Changing a nanobody against an HxlR family regulator

The target was an HxlR family transcriptional regulator from Pseudomonadota, possibly just one domain of it. The site combined helices, strands and loops, with several basic side chains alongside hydrophobic patches. All structures and binding changes here were computed, and nothing was measured in the lab.

Target sequence: MEMPLRPTVLPDCTGVGDVLSRIGDKWSVQIIVVLHDSAQRFNGVKRGVPGISQQMLTRTLRNLERDGLVDRTVRASKPPQVEYVLTPLGRSLAGPVRALAAWAIEHRAAICDSRTTFDASEDENAHR

Starting nanobody: QVQLVESGGGLVQAGGSLRLSCAASGRTFDINAMGWFRQAQGKEREFVATILLKKGNTYYTNSVKGRFTISRDDATNTVYLQMNSLKPEDTAIYYCAALNGPEDEGSSAPDDYDYWGQGTQVTVSS

Here is the predicted structure of the unmutated complex.
Amino acid sequence: MEMPLRPTVLPDCTGVGDVLSRIGDKWSVQIIVVLHDSAQRFNGVKRGVPGISQQMLTRTLRNLERDGLVDRTVRASKPPQVEYVLTPLGRSLAGPVRALAAWAIEHRAAICDSRTTFDASEDENAHR
Amino acid sequence: QVQLVESGGGLVQAGGSLRLSCAASGRTFDINAMGWFRQAQGKEREFVATILLKKGNTYYTNSVKGRFTISRDDATNTVYLQMNSLKPEDTAIYYCAALNGPEDEGSSAPDDYDYWGQGTQVTVSS
Repeated sequence: MEMPLRPTVLPDCTGVGDVLSRIGDKWSVQIIVVLHDSAQRFNGVKRGVPGISQQMLTRTLRNLERDGLVDRTVRASKPPQVEYVLTPLGRSLAGPVRALAAWAIEHRAAICDSRTTFDASEDENAHR
Repeated sequence: QVQLVESGGGLVQAGGSLRLSCAASGRTFDINAMGWFRQAQGKEREFVATILLKKGNTYYTNSVKGRFTISRDDATNTVYLQMNSLKPEDTAIYYCAALNGPEDEGSSAPDDYDYWGQGTQVTVSS
């Protein structure tokens, strides 16, 4: 018989924060956007998410499957093929995710300009 | 980056045998399937055989079943195609291909493969 230690791992299973962490993950967001357009093979997803490594794609797809956002289907072809598709739950998240992506695309230049101004040594010295 | 180098092609009489080899080098950690395709003069590249490297399952196009065997050396990233009972219609350039992806996935479609060798000629005389 073993005595319980300190608090359990509640954030993984119970909190809105867990879901929000998924939305904030740039790889998860981009994969959801890609899969919203159509079901994809692994390399199809990889082509649609520039810069993702194979290891990161594998891990992120596994996490999305674990969260019930993505289904992984092994087709009975010879050799077998694997497809990824959004679940109904995953599709319900795709709308909010696409809206955030569209916002980011629309405002990228303004954000980049703000960063440049912030980083510029000459402008910051105005507050001696 | 992965490089594939084929060897073992050549000229052989009908009924004979050849063994093709494909050595993979470079960043091979994520390669989970390898296979052989062939292209006869004036034809499209077609599927011959695939092996799932971690699971060991093998798959063949119908015209080569029972005559060809794809295998892997467990100690290396080398894949073989043992070709027996060769026929003139087996004459083609044979290409080795490798596929990134899940360990339970292969493909008979050339477009799904990420890396290709330069090919080795197999000529079967009648």

Numbering runs sequentially along each chain, without an antibody scheme. The target's helices contributed Phe42, Asn43, Lys46, Arg47, Gln54, Gln55 and Thr58, its strands Arg72, Gln81, Val82 and Tyr84, and its loops Arg41, Lys78, Pro79 and Pro80. The nanobody made most of its contacts through CDR3. Each candidate was built on the running best and compared with it, beginning with the starting nanobody.

Candidate 1 combined Thr50→Val in CDR2 with Pro102→Phe, Gly106→Asn and Asp112→Glu in CDR3. Thr50 had rested on the target's Pro79 and Pro102 on its Phe42 and Val82, while Gly106 made a backbone hydrogen bond with Pro80 and Asp112 a salt bridge with Arg41. When these changes went in, predicted binding declined sharply. No reliable pose emerged. Larger side chains may have crowded the loop, but no single change could be blamed.

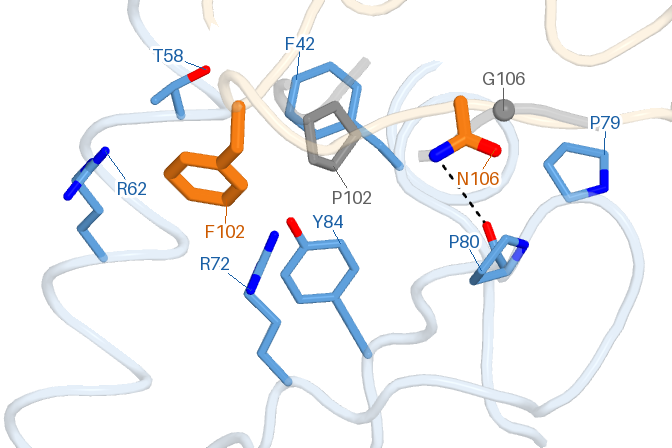
Pro102→Phe and Gly106→Asn near the target's Phe42 and Pro80, with old side chains gray, new ones orange and target residues blue. Only one of the repeated predictions is pictured each time, with dashes for its possible hydrogen bonds; the text goes by what most predictions agree on, which may be fewer bonds.

Candidate 2 paired Asp30→Ser in CDR1 with Pro102→Arg. Asp30 had touched the target's Gln54 and hydrogen-bonded to it through the backbone, and Pro102 lay against Phe42 and Val82. The model rated this binder as likely looser than the running best. Its placement was uncertain, though a long, charged arginine seemed a poor substitute for a compact ring on a hydrophobic patch.

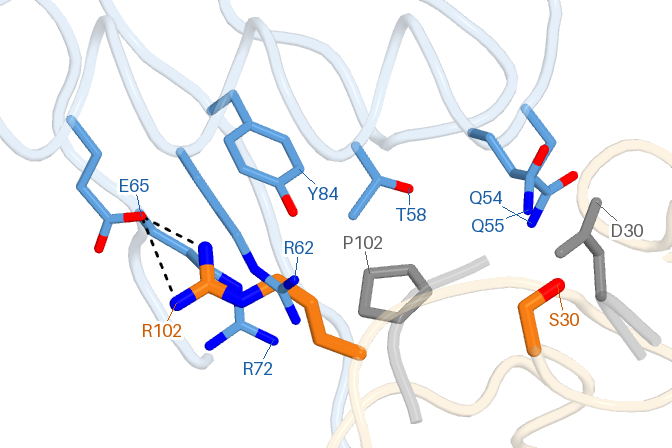
Pro102→Arg and Asp30→Ser, with the target's Gln54, Gln55, Thr58 and Arg72.

Candidate 3 carried Glu105→Leu and Gly106→Arg. Glu105 had formed a salt bridge with the target's Arg41, leaned on Gln81 and Val82, and hydrogen-bonded to the Val82 backbone. Gly106 had bonded to Pro80. Predicted affinity turned out far lower, with no dependable pose. Removing an acid and adding a base beside a target arginine plausibly spoiled the charge match.

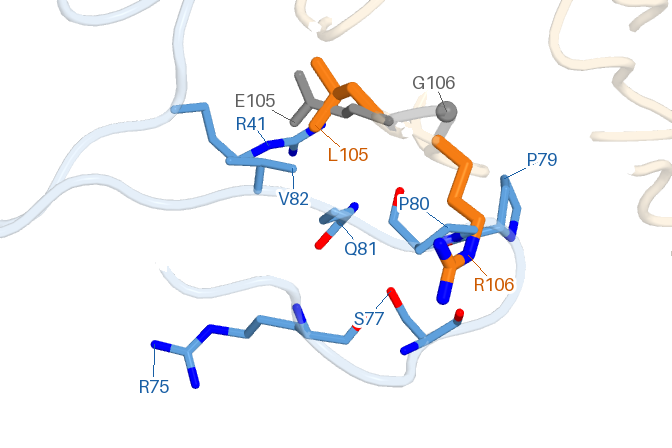
Glu105→Leu and Gly106→Arg laid onto the earlier pose, near the target's Arg41, Pro80 and Val82.

Candidate 4 made the CDR3 changes Gly101→Ser, Asp104→Ser, Ser107→Asp and Ser108→Gln. Asp104 had a salt bridge with the target's Arg72. Gly101 only grazed Phe42 and Gln54, Ser107 grazed Arg41, Pro79 and Gln81, and Ser108 grazed Lys78 and Pro79. The set likely made a looser binder, which the model could not place with confidence. Losing the Asp104 charge was one possible cause.

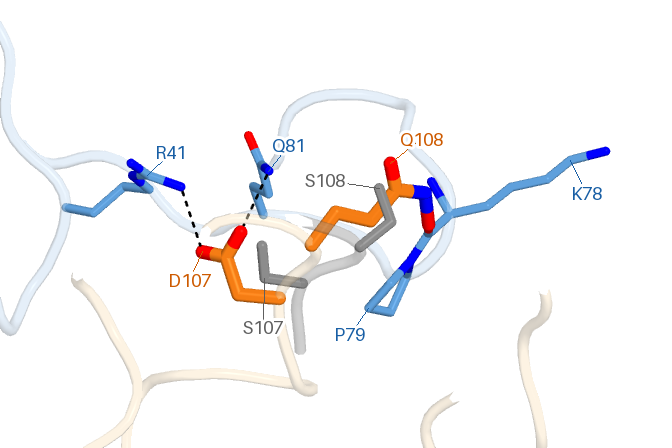
Ser107→Asp and Ser108→Gln, with the target's Arg41, Lys78, Pro79 and Gln81.

Candidate 5 brought together Asp30→Tyr, Glu105→Tyr, Gly106→Leu and Ser107→Asn. Asp30 had met the target's Gln54, Glu105 its Arg41, Gln81 and Val82, and Gly106 its Pro80, while Ser107 made only glancing contact. These changes were expected to weaken the complex greatly. There was no trustworthy pose to inspect, but the lost acids and added bulk could both have contributed.

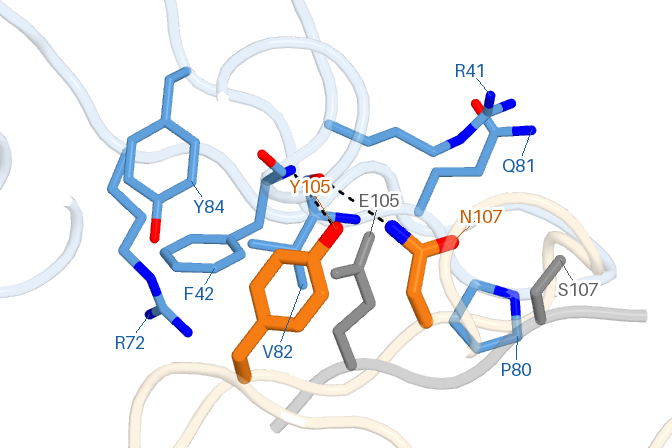
Glu105→Tyr and Ser107→Asn near the target's Arg41, Gln81 and Val82.

Candidate 6 was Ser108→Arg alone, at a CDR3 position that had just brushed the target's Lys78 and Pro79. With this change, modelled binding improved, and the candidate became the running best. Arg108 hydrogen-bonded to the backbone of Lys78 and lay against Pro79. Its length probably let it reach a backbone carbonyl, which can accept a hydrogen bond even when the residue's own side chain is positive.

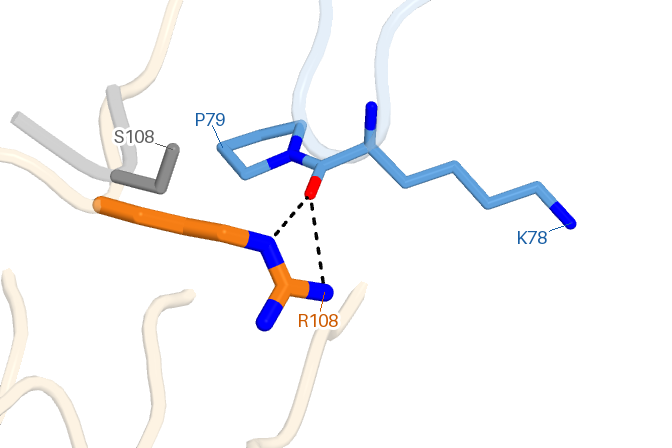
Ser108→Arg beside the target's Lys78 and Pro79.

Candidate 7 combined Tyr59→Asn in CDR2 with Asp104→Pro. Tyr59 had covered the target's Lys78, Pro79 and Pro80, and Asp104 had paired with Arg72. The prediction was a much looser binder, without a settled pose. Aromatic rings stack well on prolines, so asparagine may have given up useful surface, while proline removed a charge and constrained the backbone.

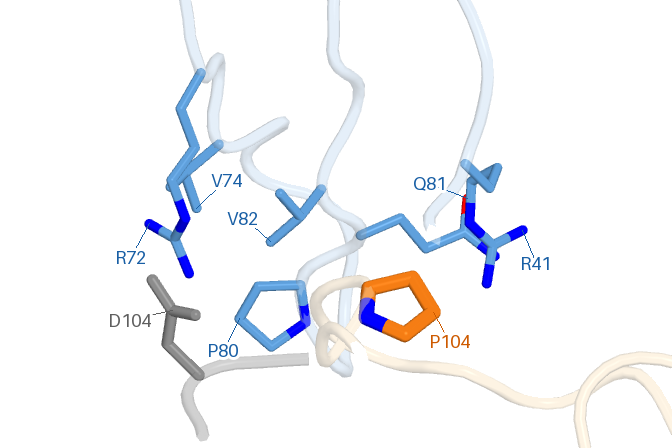
Asp104→Pro laid onto the earlier pose, with the target's Arg41, Arg72 and Val82.

Candidate 8 paired Ile31→Thr in CDR1 with Leu99→Arg in CDR3. Ile31 had no consistent target contact, and Leu99 only skimmed the target's Asn43. Computed affinity came out higher, so both changes were carried forward. Thr31 still made no lasting contact, and Arg99 sat near the like-charged Arg41. Elsewhere, the binder's Leu52 gained contact with Pro79 and its Pro102 with Gln54, while Glu105 lost Gln81 and Asp114 lost its hydrogen bond to Asn43. These contacts did not clearly explain the gain.

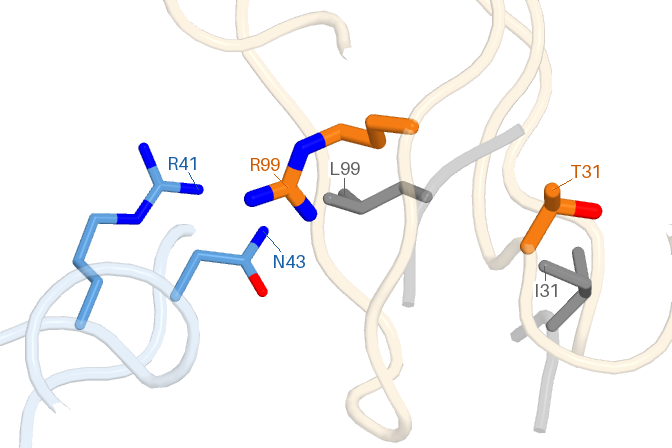
Leu99→Arg and Ile31→Thr, with the target's Arg41 and Asn43.

Candidate 9 carried Glu103→Phe and Glu105→Tyr. In the running best, Glu103 had a salt bridge with the target's Arg72, a hydrogen bond to Tyr84 and contact with Val82, while Glu105 held Arg41 and Val82. The pair likely made a far looser binder, and no convincing pose was found. Aromatic rings presumably could not replace acids facing arginines.

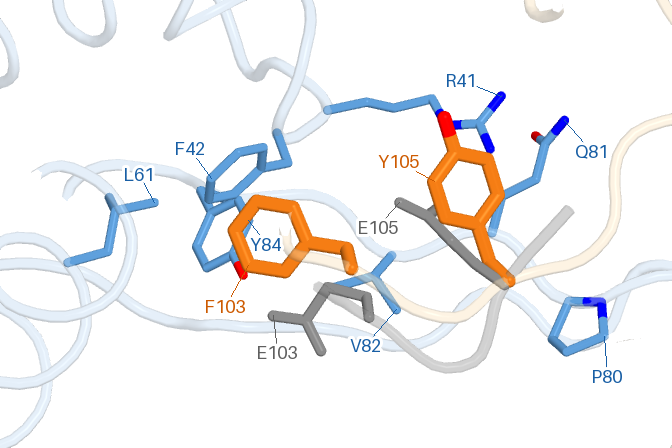
Glu105→Tyr and Glu103→Phe laid onto the earlier pose, near the target's Arg41, Val82 and Tyr84.

Candidate 10 comprised Asp30→His, Tyr59→Gln, Glu105→Asn and Ser107→Ile. The first three positions had engaged the target's Gln54, its Lys78 to Pro80 loop, and its Arg41 and Val82, respectively. Ser107 had hardly touched it. The complex was expected to be much weaker, and its geometry was unresolved. With so many contacts disturbed together, the loss could not be assigned to one change.

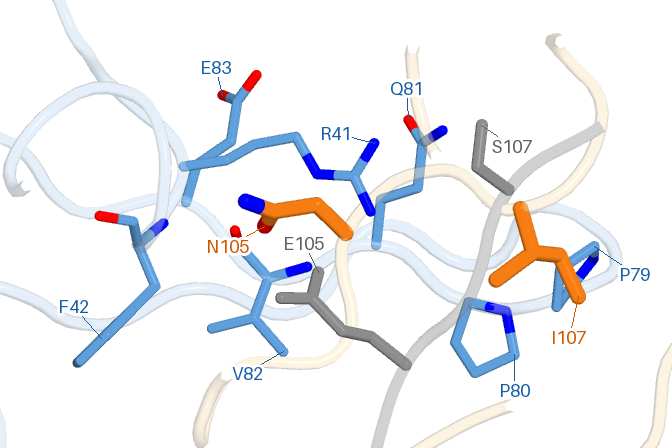
Glu105→Asn and Ser107→Ile laid onto the earlier pose, with the target's Arg41, Pro79 and Val82.

Candidate 11 was Thr50→Glu, at a CDR2 residue that sat against the target's Pro79. Once it was introduced, predicted binding fell steeply and no reliable pose remained. A longer, charged side chain probably fitted badly against the nonpolar proline ring, where it could lose water without gaining a partner.

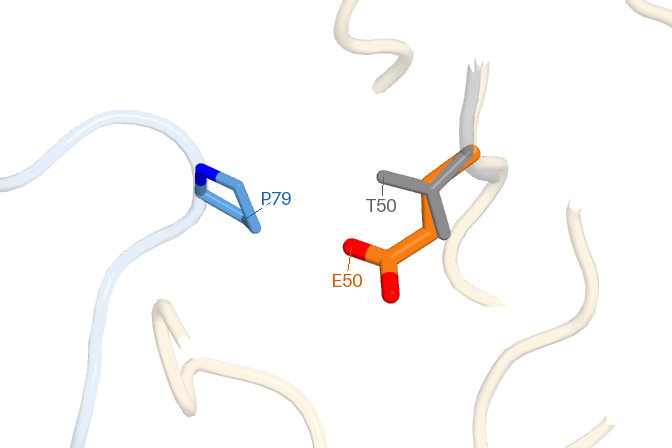
Thr50→Glu laid onto the earlier pose, beside the target's Pro79.

Candidate 12 was Glu105→Asn alone, replacing the residue that paired with the target's Arg41 and bonded to the Val82 backbone. The model judged the binder likely to be far looser and could not position it firmly. Asparagine is polar but neutral and shorter, which suggested that charge, reach or both mattered here.

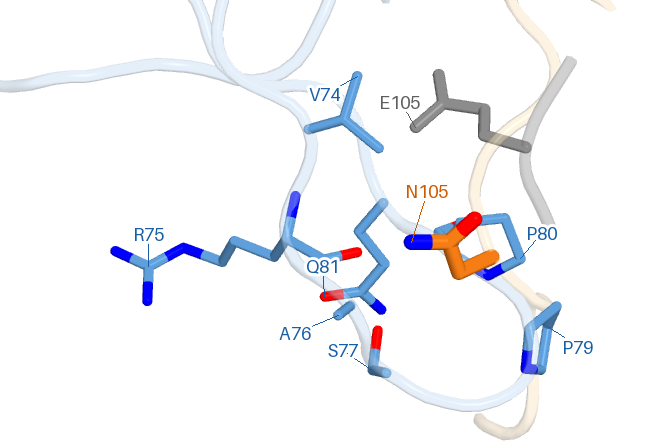
Glu105→Asn laid onto the earlier pose, with the target's Pro79, Pro80 and Gln81.

Candidate 13 was Glu105→Asp, shortening the same partner of the target's Arg41 and Val82 while keeping its charge. Predicted affinity was lower, though the drop was smaller than with asparagine. Asp105 kept the glutamate's contacts. However, the binder's Leu52 lost Pro79, its Pro102 lost Gln54, and Asp104 replaced Glu103 as the partner of Arg72. The charge apparently preserved the pose, while the shorter reach may have pulled the loop out of its best fit.

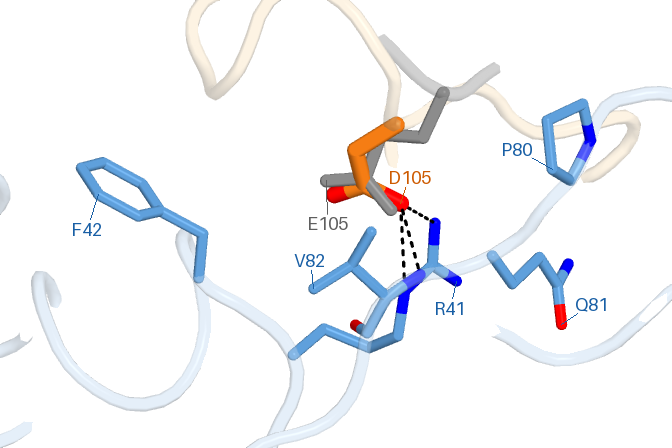
Glu105→Asp with the target's Arg41, Gln81 and Val82.

Candidate 14 was Pro102→Leu, where the proline had nestled against the target's Phe42 and Gln54. This likely made a much looser binder. Leu102 touched Thr58 instead, and the binder's Asp30 stopped resting against Gln54. Being hydrophobic was evidently not enough, so proline's compact shape or its restraint on the backbone probably mattered.

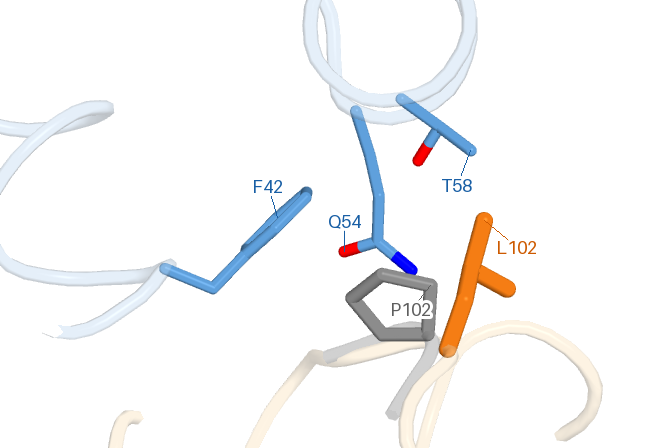
Pro102→Leu among the target's Phe42, Gln54 and Thr58.

Candidate 15 combined Asn100→Gln, Gly101→Ala, Gly106→Ala and Ala109→Tyr in CDR3. Backbone hydrogen bonds had linked Asn100 to the target's Asn43, Gly101 to Gln54, and Gly106 to Arg41 and Pro80. Ala109 had no regular contact. The set was expected to strengthen the complex, and it became the running best.

The pose shifted. Gln100 made a backbone hydrogen bond to Lys46, Ala101 kept the Gln54 bond and added contact with Phe42, and Ala106 rested on Pro79. Tyr109 lay against Arg41 and Gln81 and hydrogen-bonded to the latter. The binder's Phe47 met Pro79 as Thr50 and Leu52 left it, Asp30 traded contact with Gln54 for a hydrogen bond to Gln55, and Lys65 came near the like-charged Lys78. The alanines may have stiffened the loop while tyrosine added surface, but no change was tested alone.

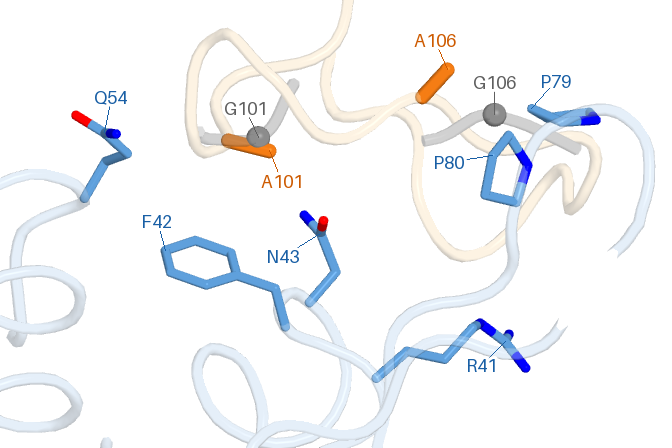
Gly106→Ala and Gly101→Ala, with the target's Phe42, Gln54, Pro79 and Pro80.

Candidate 16 paired Asp30→Ser with Arg108→Ser. Asp30 had hydrogen-bonded to the target's Gln55, and Arg108 had bonded to the Lys78 backbone and touched Pro79. With both introduced, predicted binding held about steady, and the running best was retained. Ser30 only grazed Gln54 and Gln55, while Ser108 still touched Pro79. The lost hydrogen bonds seemed dispensable in this pose, despite the earlier benefit of Arg108.

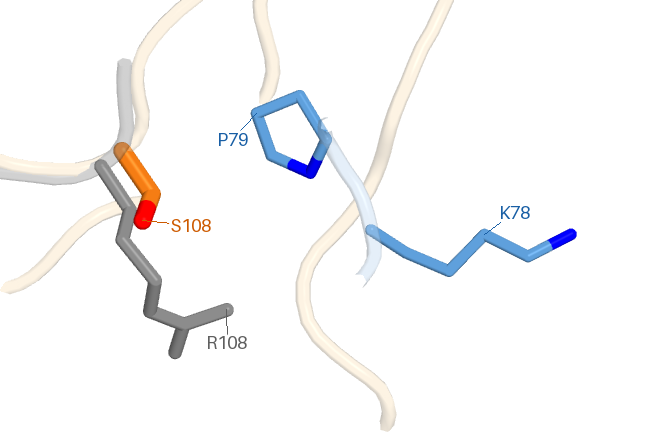
Arg108→Ser next to the target's Lys78 and Pro79.

The best design overall was candidate 15, carrying Ile31→Thr, Leu99→Arg, Asn100→Gln, Gly101→Ala, Gly106→Ala, Ser108→Arg and Ala109→Tyr. It was predicted to bind far better than the start, with a confidently modelled interface.

Final nanobody: QVQLVESGGGLVQAGGSLRLSCAASGRTFDTNAMGWFRQAQGKEREFVATILLKKGNTYYTNSVKGRFTISRDDATNTVYLQMNSLKPEDTAIYYCAARQAPEDEASRYPDDYDYWGQGTQVTVSS

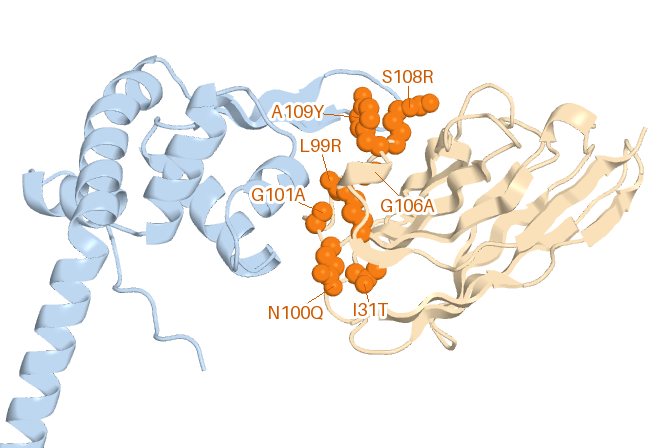
The whole final complex, with the target pale blue, the binder pale orange and side chains that differ from the start as orange spheres.

For this target, the predictions favored a CDR3 that presented acids to the basic residues. In the final pose, the binder's Asp104 and Glu105 paired with the target's Arg72, Asp112 with Arg41, and Asp114 with Lys46. Glu105 had switched arginines along the way and also engaged Val82 and Tyr84. In the earlier poses, every candidate replacing it fared worse, even with aspartate.

They also favored compact residues on the hydrophobic patches, with the binder's Ala101 and Pro102 on the target's Phe42 and Ala106 on Pro79. Aromatic side chains covered the surroundings, Phe47 and Tyr59 at the Pro79 loop and Tyr109 at Arg41 and Gln81. Arg108 helped when introduced, but it and Asp30 later looked replaceable. The changes to avoid were removing or shortening the acid at binder position 105, replacing Pro102 with something larger, and putting glutamate at position 50. Anything bigger than alanine at 106 was also suspect, although that evidence came only from combined changes.